Interviewer: How does a binder grip a small surface where exposed charges, mostly acidic, surround just a few hydrophobic side chains? That is the problem posed by this TRAM domain-containing protein from Natrialbaceae.

The target sequence is: MTELTIPRDAGTEEASALVKEHVAVGDKVEIREADRTGGDDVAMTGEVTGIEPGYLELDGQSPKNGSPRYDEIRTVTRVDAETGGH

The starting nanobody is: QVQLVESGGGLVQAGGSLRLSCAASGSVSSIFSAGWYRQAPGKQRDFLAVIALKGTTSYADSVKGRFTISRDNAKNTAYLQMNSLKVEDTAVYYCAALLTATAEERYWGQGTQVTVSS

The predicted pose of the binder on its target:
């Protein structure tokens, strides 16, 4: 399964366990975060460079700048990084 | 239909232990994640622990080191081992489950009372 959905009422501890099971450092992912106004989810993509206690580090970025906090994540989708033939 | 049934609650002295069980039945082939929560009178329902399909766990700080979540996938059952119980642990304990990785809503049990006396 390449897509994980985080329940809206999940806190950081629950969300982190689900994310940690779903991804590994080096995976390329698409993250969708809920818009705080209830609109469409905001999507971002990146490579997982760290699985930190409070946030998923993408592309070496800080949680203030491109790395989502677990309690803000709606979905995590692994992008298949296989290039065939390996 | 899926039903979650908690068992193992009861009265215990402070310092004691209890093991809660949460069995899933009905039209269920597997459980993606299972969690334990509790609610004391007049308080919000608090997260305690979660275990995902491959065994990844996470715990609320208030119970870390005292409570252990586990699961038996063949029985579609999750467990909460509660050690070093305190009066403050008195609450109704609920299990909850997500049946799939993309599920948006949990299934909830009816709850089991745990009472810790001094």
């Amino acid at each position: 399964m390449t897509e994980l959905t985080i329940p809206r009422d999940a806190g950081t501890e629950e969300a982190s366990a689900l994310v940690k099971e779903h991804v590994a450092v080096g995976d390329k992912v698409e993250i969708r975060e809920a818009d705080r106004t209830g609109g469409d989810d905001v999507a971002m993509t990146g490579e997982v460079t760290g699985i930190e206690p409070g946030y998923l580090e993408l592309d070496g970025q800080s949680p203030k700048n491109g790395s989502p906090r677990y309690d803000e994540i709606r979905t995590v989708t692994r992008v298949d990084a296989e290039t065939g033939g390996h | 239909q899926v039903q979650l049934v908690e068992s193992g609650g009861g009265l215990v002295q402070a310092g004691g232990s209890l093991r809660l069980s949460c069995a899933a039945s009905g039209s269920v082939s597997s459980i993606f994640s299972a969690g334990w929560y509790r609610q004391a009178p007049g308080k919000q329902r608090d997260f305690l622990a979660v275990i995902a399909l491959k065994g990844t766990t996470s715990y609320a700080d208030s119970v870390k080191g005292r409570f252990t979540i586990s699961r038996d996938n063949a029985k579609n059952t999750a467990y909460l081992q509660m050690n070093s119980l305190k009066v403050e642990d008195t609450a109704v304990y609920y299990c909850a489950a997500l049946l799939t990785a993309t599920a948006e809503e949990r299934y909830w049990g009816q709850g089991t009372q745990v009472t810790v006396s001094s």

Designer: It has to repay polar groups for the water they lose. Every structure and outcome here comes from a computer prediction of the interface, with nothing measured in a lab. Nanobody numbering is sequential, and its binding loops are CDR1, CDR2 and CDR3.

Interviewer: What comes of changing the binder's Ala52 to Asn, Leu53 to Lys and Leu98 to Met?

Designer: In CDR2, Ala52 rests against target Glu21 and the Leu53 backbone hydrogen-bonds to it, while Leu98 in CDR3 touches target Pro7. This design is expected to be a far weaker binder than the start. It has no reliable placement, so the cause is unclear.

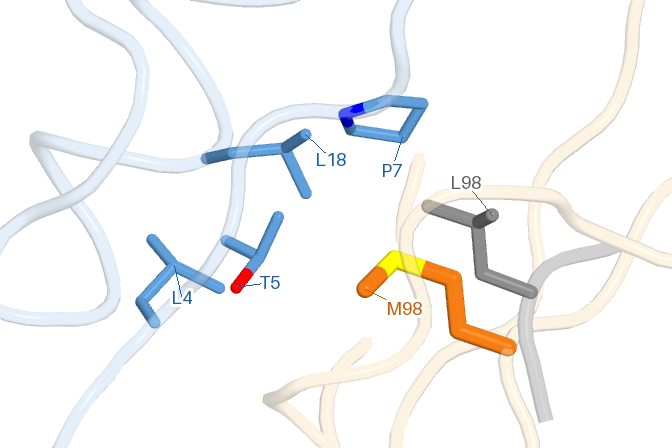
Leu98 to Met, old side chain gray and new orange, with target Leu4, Thr5, Pro7 and Leu18 in blue. These views use one predicted model apiece and draw its polar contacts as dashes; a bond that most other predictions lack is treated as absent in the text.

Interviewer: What about Phe32 to Asn, Thr56 to Asp and Ser58 to Leu?

Designer: Phe32 in CDR1 touches target Leu4. In CDR2, Thr56 hydrogen-bonds to target Glu21, and Ser58 to the Glu13 backbone. The set is predicted to be very damaging. No convincing complex emerges, though lost aromatic packing or repulsion between acids could contribute.

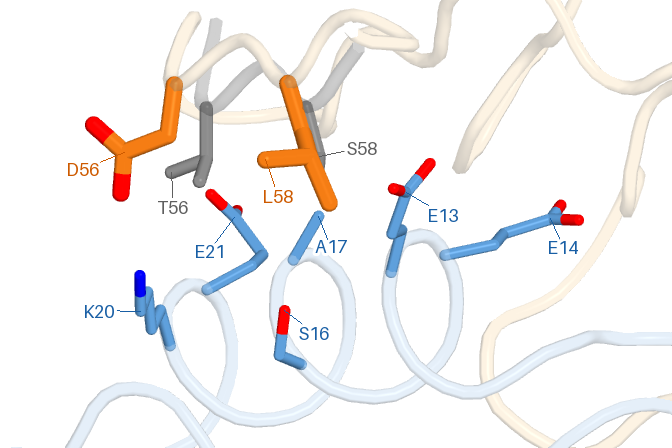
Ser58 to Leu and Thr56 to Asp, with target Glu13, Ala17 and Glu21.

Interviewer: And Val50 to Ile, Thr56 to Asn and Arg106 to Leu?

Designer: Val50 in CDR2 touches target Glu14, Thr56 meets Ala17 and Glu21, and Arg106 in CDR3 forms salt bridges with target Asp9 and Glu14. By the model, this design is much less likely to bind. Ile50 adds target Leu18 and Asn56 still bonds to Glu21, but Leu106 loses both bridges, plausibly the main cost.

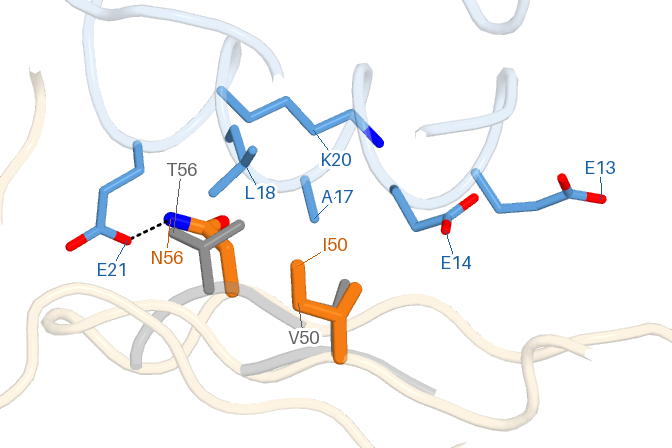
Thr56 to Asn and Val50 to Ile, with target Glu14, Leu18, Lys20 and Glu21.

Interviewer: How does Ala52 to Thr fare alone?

Designer: Ala52 lies against target Glu21, and the substitution is predicted to be tolerated, without gain, so the start stays. Thr52 touches target Ala17 and hydrogen-bonds to Glu21, but binder Leu53 and Thr56 lose their backbone bonds to that glutamate. The changes seem to cancel.

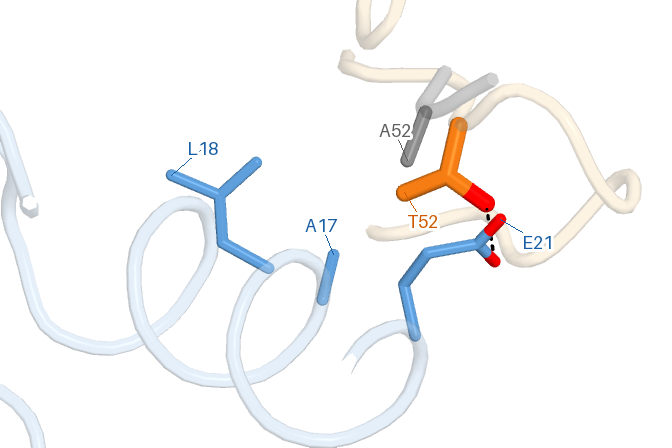
Ala52 to Thr, with target Ala17, Leu18 and Glu21.

Interviewer: What of Ser33 to Arg, Leu53 to Phe and Ser58 to Asp?

Designer: Ser33 in CDR1 grazes target Leu18, while Leu53 and Ser58 bond to target Glu21 and Glu13, respectively. Together the substitutions are predicted to diminish binding sharply. The geometry is uncertain, but Asp58 might repel Glu13.

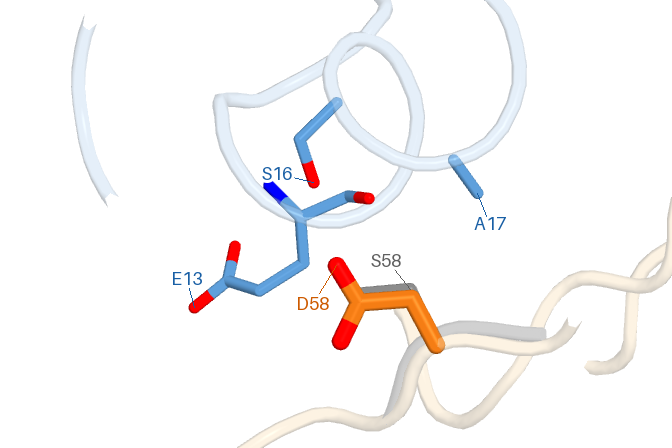
Ser58 to Asp, laid onto the earlier design's pose, with target Glu13, Ser16 and Ala17.

Interviewer: And Thr56 to Lys, Glu104 to Tyr and Arg106 to Trp?

Designer: Thr56 holds target Glu21, Glu104 in CDR3 pairs with target Arg74, and Arg106 with Asp9 and Glu14. A far weaker binder is expected, with no dependable arrangement. Removing the charges behind those salt bridges may matter, but no substitution is isolated.

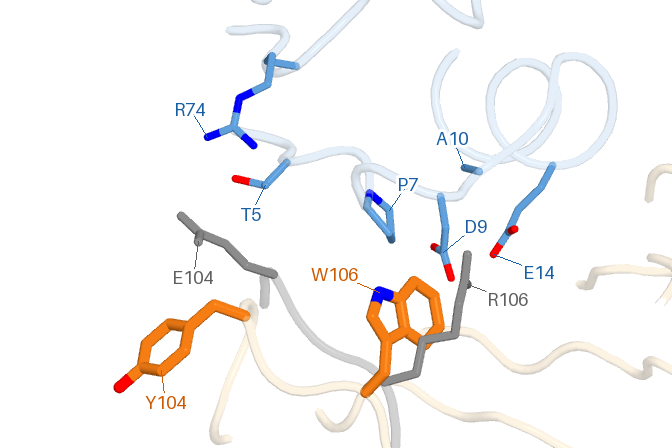
Arg106 to Trp and Glu104 to Tyr, laid onto the earlier pose, with target Asp9, Glu14 and Arg74.

Interviewer: What happens with Thr56 to Ile and Ser58 to Asn?

Designer: The originals hydrogen-bond to the target helix at Glu21 and Glu13. The pair is predicted to be neutral and is not kept. Ile56 gives up its hydrogen bonds but lies against target Ala17, Lys20 and Glu21, while Asn58 adds a bond to target Ser16, perhaps compensating.

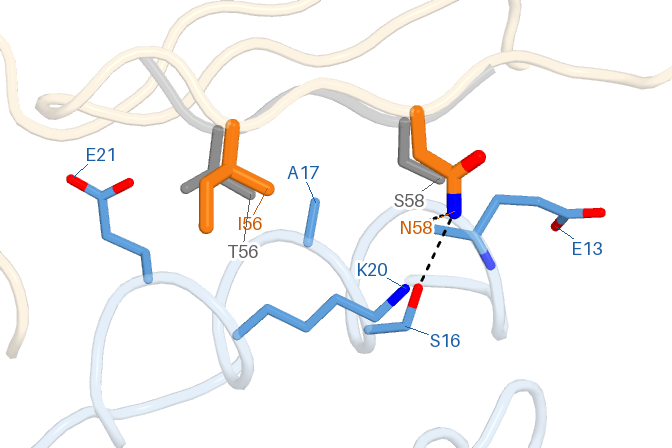
Thr56 to Ile and Ser58 to Asn, with target Glu13, Ser16, Lys20 and Glu21.

Interviewer: How about Ala101 to Arg?

Designer: Ala101 in CDR3 bonds to target Thr5, backbone to backbone. The substitution is predicted to boost binding, making this the best design so far. Arg101 keeps that bond, stretches along target Thr2, Glu3 and Leu4, and hydrogen-bonds to the Glu3 backbone. Its reach along the strand probably helps, as no salt bridge appears.

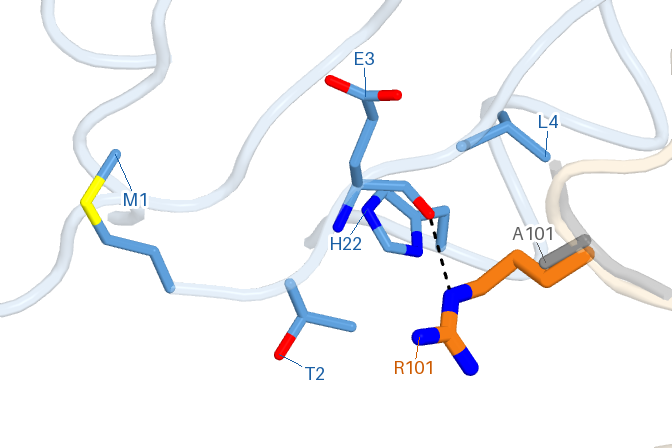
Ala101 to Arg, with target Thr2, Glu3 and Leu4.

Interviewer: With Arg101 carried forward, what do Leu53 to Arg, Lys54 to Leu and Ser58 to Arg do?

Designer: The backbones at 53 and 54 bond to target Glu21, and Ser58 meets target Glu13 and Ala17. This is expected to be a stronger binder, and all three are kept. The Glu21 bonds persist, binder Gly55 adds another, and Arg58 trades a bond to Glu13 for one to target Ser16. Positive charge may suit this acidic helix, though the credit cannot be divided.

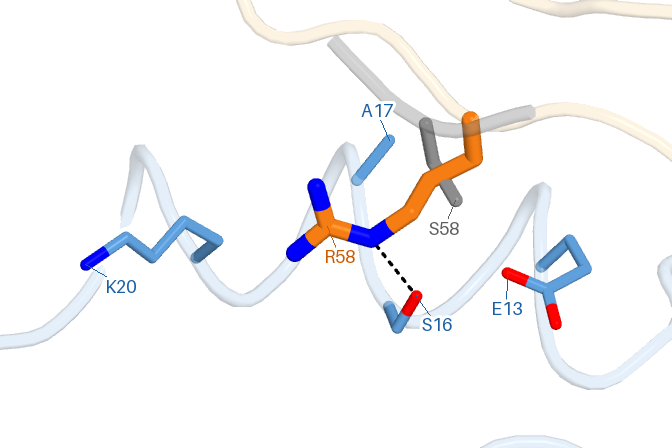
Ser58 to Arg, with target Glu13, Ser16 and Ala17.

Interviewer: And Ala103 to Trp on that design?

Designer: Ala103 in CDR3 only brushes target Thr5, yet the substitution is predicted to be severely damaging. Without a trustworthy complex, contacts cannot explain it. The large ring might crowd the strand or reshape the loop.

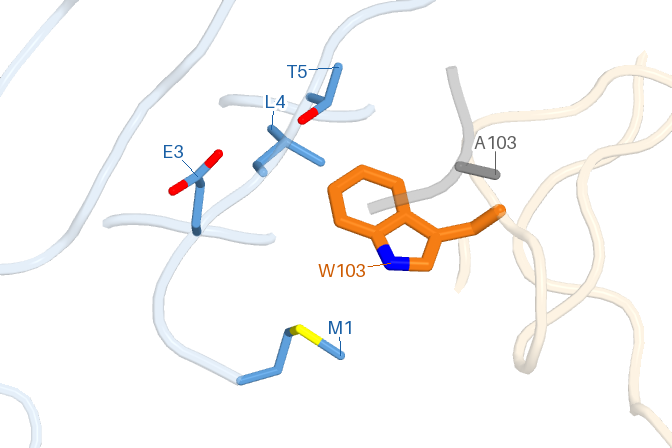
Ala103 to Trp, with target Glu3, Leu4 and Thr5.

Interviewer: What about Thr56 to Gln, Arg58 to Leu and Arg101 to Phe?

Designer: Thr56 and Arg58 hold the target helix, and Arg101 lines its strand. The model makes binding much less likely and finds no clear placement. Losing both arginines' charge and side-chain hydrogen bonding could contribute.

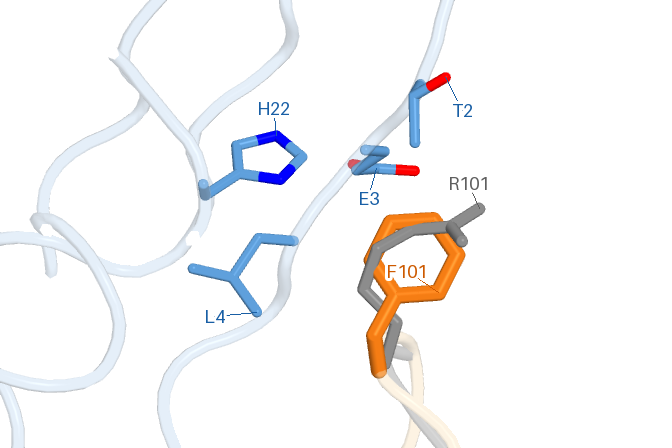
Arg101 to Phe, with target Thr2, Glu3, Leu4 and His22.

Interviewer: And Thr56 to Gly by itself?

Designer: Thr56 touches target Ala17, Lys20 and Glu21, hydrogen-bonding to the last. Glycine is predicted to diminish binding greatly, leaving the complex unresolved. Since isoleucine is tolerated alongside Asn58, packing and loop stiffness may matter more than the hydroxyl.

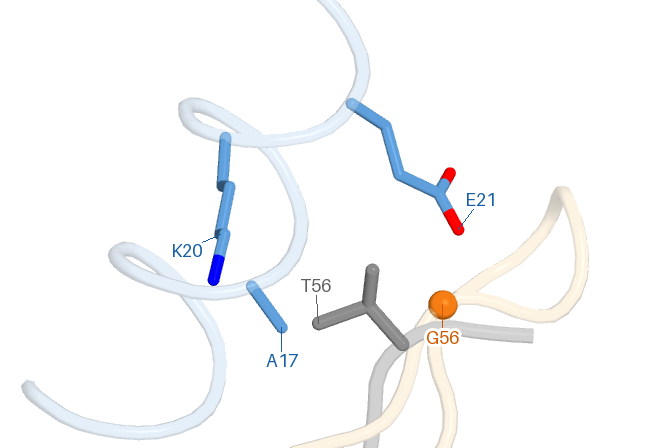
Thr56 to Gly, with target Ala17, Lys20 and Glu21.

Interviewer: How do Tyr59 to Phe and Arg106 to Glu fare?

Designer: Tyr59 in CDR2 hardly reaches target Glu13, whereas Arg106 bridges to target Asp9 and Glu14. The design is expected to be a much weaker binder. No reliable structure results, but putting an acid between two acids is the likelier cause.

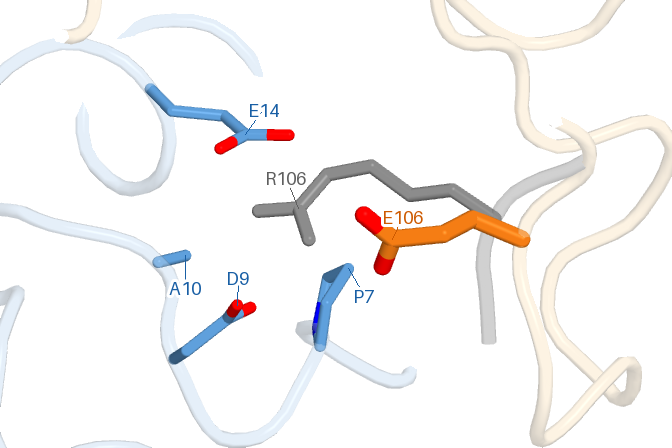
Arg106 to Glu, laid onto the earlier pose, with target Pro7, Asp9 and Glu14.

Interviewer: What of Leu98 to Gln and Glu104 to Tyr?

Designer: Leu98 rests on target Pro7, and Glu104 by now only skims target Thr5, Pro7 and Arg8. The pair is predicted to be advantageous and joins the best design so far. Gln98 retains Pro7 and bonds to the Thr5 backbone. Tyr104 lies against all three plus target Arg74, and forms a backbone bond with Arg8, which also gains a salt bridge from binder Glu105. Together they seem to seat CDR3 more closely.

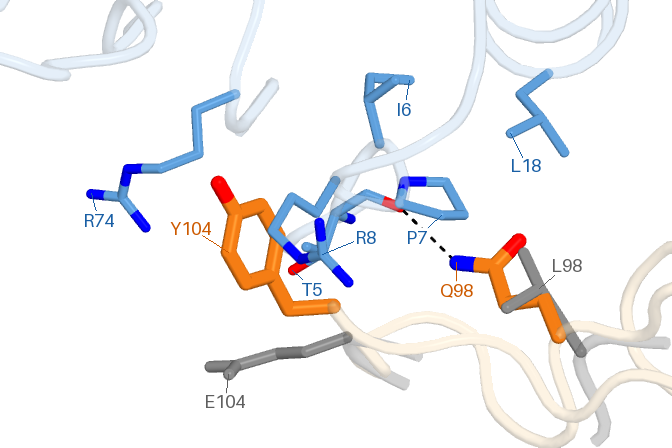
Glu104 to Tyr and Leu98 to Gln, with target Thr5, Pro7, Arg8 and Arg74.

Interviewer: And Arg58 to Phe, Arg101 to Asn and Arg106 to Pro?

Designer: These arginines engage the target's helix, strand and Asp9–Glu14 pair, respectively. Binding is far less likely, by the model. Phe58 touches only target Glu13, Asn101 keeps its hydrogen bonds but covers less strand, and Pro106 loses the salt bridges. Any of these losses could contribute.

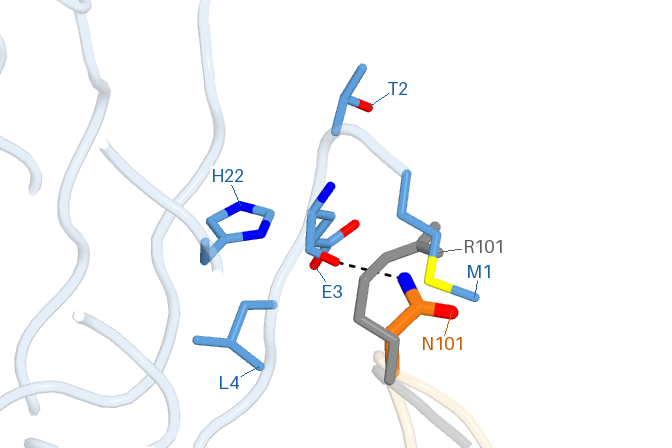
Arg101 to Asn, with target Met1, Thr2, Glu3 and Leu4.

Interviewer: What does Ala52 to Tyr do?

Designer: Ala52 now sits against target Ala17 and Glu21. Tyrosine is predicted to be highly damaging, with no credible placement. Given the tolerance for threonine, there is probably room for a small side chain but not a ring.

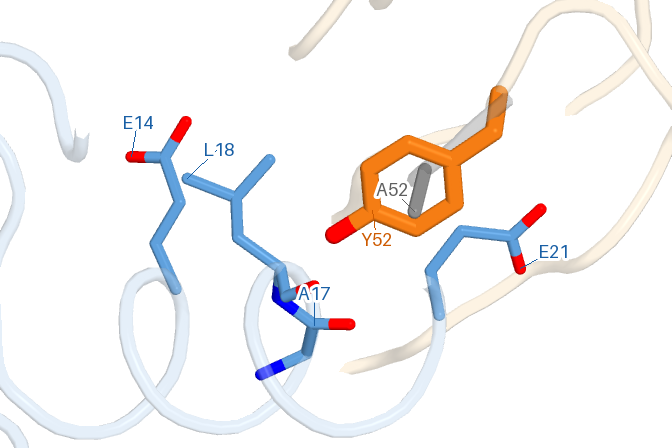
Ala52 to Tyr, with target Ala17, Leu18 and Glu21.

Interviewer: How about Leu54 to Ile, Arg58 to Tyr and Glu105 to Asp?

Designer: On the target, Leu54 meets Glu21, Arg58 meets Glu13, Ser16 and Ala17, and Glu105 pairs with Arg8. A weaker binder is expected. Ile54 keeps its contacts and Asp105 its salt bridge, but Tyr58 loses Ser16 and Ala17, which may explain the decline.

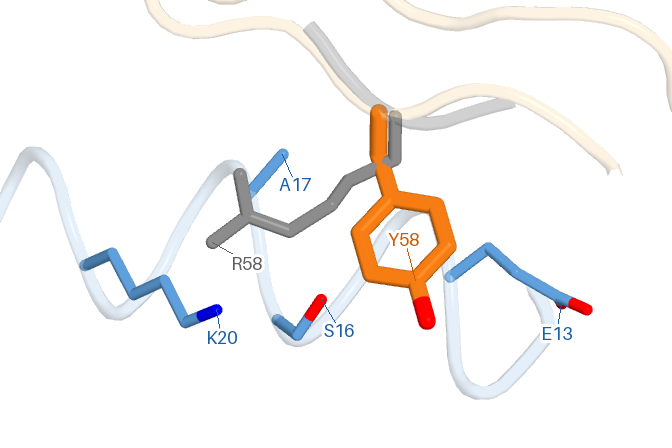
Arg58 to Tyr, with target Glu13, Ser16 and Ala17.

Interviewer: And Leu54 to Ile alone?

Designer: Leu54 touches target Glu21 and bonds to it through the backbone. Predicted binding is essentially unchanged, so leucine stays. Isoleucine makes the same contacts, suggesting that the previous decline stems from position 58, 105 or both.

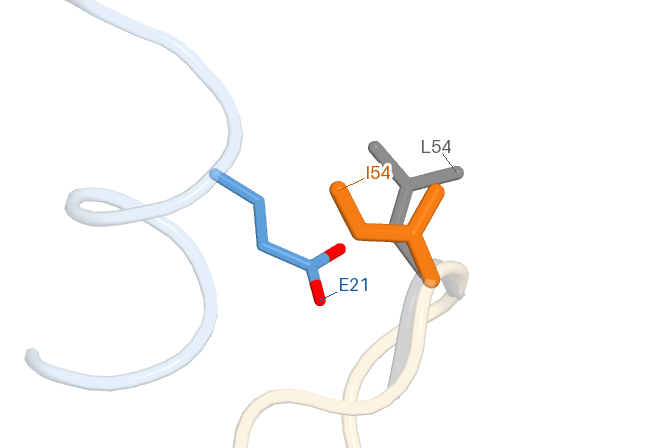
Leu54 to Ile, with target Glu21.

Interviewer: Which design is best overall?

Designer: The one combining Leu53 to Arg, Lys54 to Leu, Ser58 to Arg, Leu98 to Gln, Ala101 to Arg and Glu104 to Tyr. It is expected to be a far stronger binder than the start, and its interface is confidently predicted.

Its sequence is: QVQLVESGGGLVQAGGSLRLSCAASGSVSSIFSAGWYRQAPGKQRDFLAVIARLGTTRYADSVKGRFTISRDNAKNTAYLQMNSLKVEDTAVYYCAAQLTRTAYERYWGQGTQVTVSS

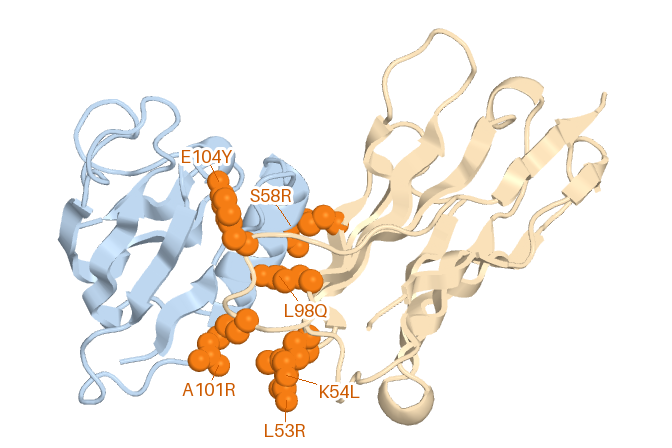
The final complex, target pale blue and binder pale orange, with side chains that differ from the start as orange spheres.

Interviewer: So what does this target want from a binder?

Designer: In CDR3, the predictions favor Arg101 reaching along the target strand, the only gain traced to a single substitution. They also favor polar Gln98 together with aromatic Tyr104 around target Pro7, and complementary charges: Arg106 facing target Asp9 and Glu14, and an acid at 105 facing target Arg8.

Against the helix, they favor a CDR2 backbone that hydrogen-bonds to target Glu21, a small residue at 52, a branched one like threonine at 56, and probably a hydrogen-bonding one like arginine at 58. Binder Phe32 covers target Leu4 and Leu18, while framework Tyr37 and Phe47 meet Glu14.

They argue against large rings at 52 or 103 and glycine at 56. Less certainly, since those substitutions come in groups, they argue against replacing Arg106 or placing acids at 56 or 58, opposite the target's own.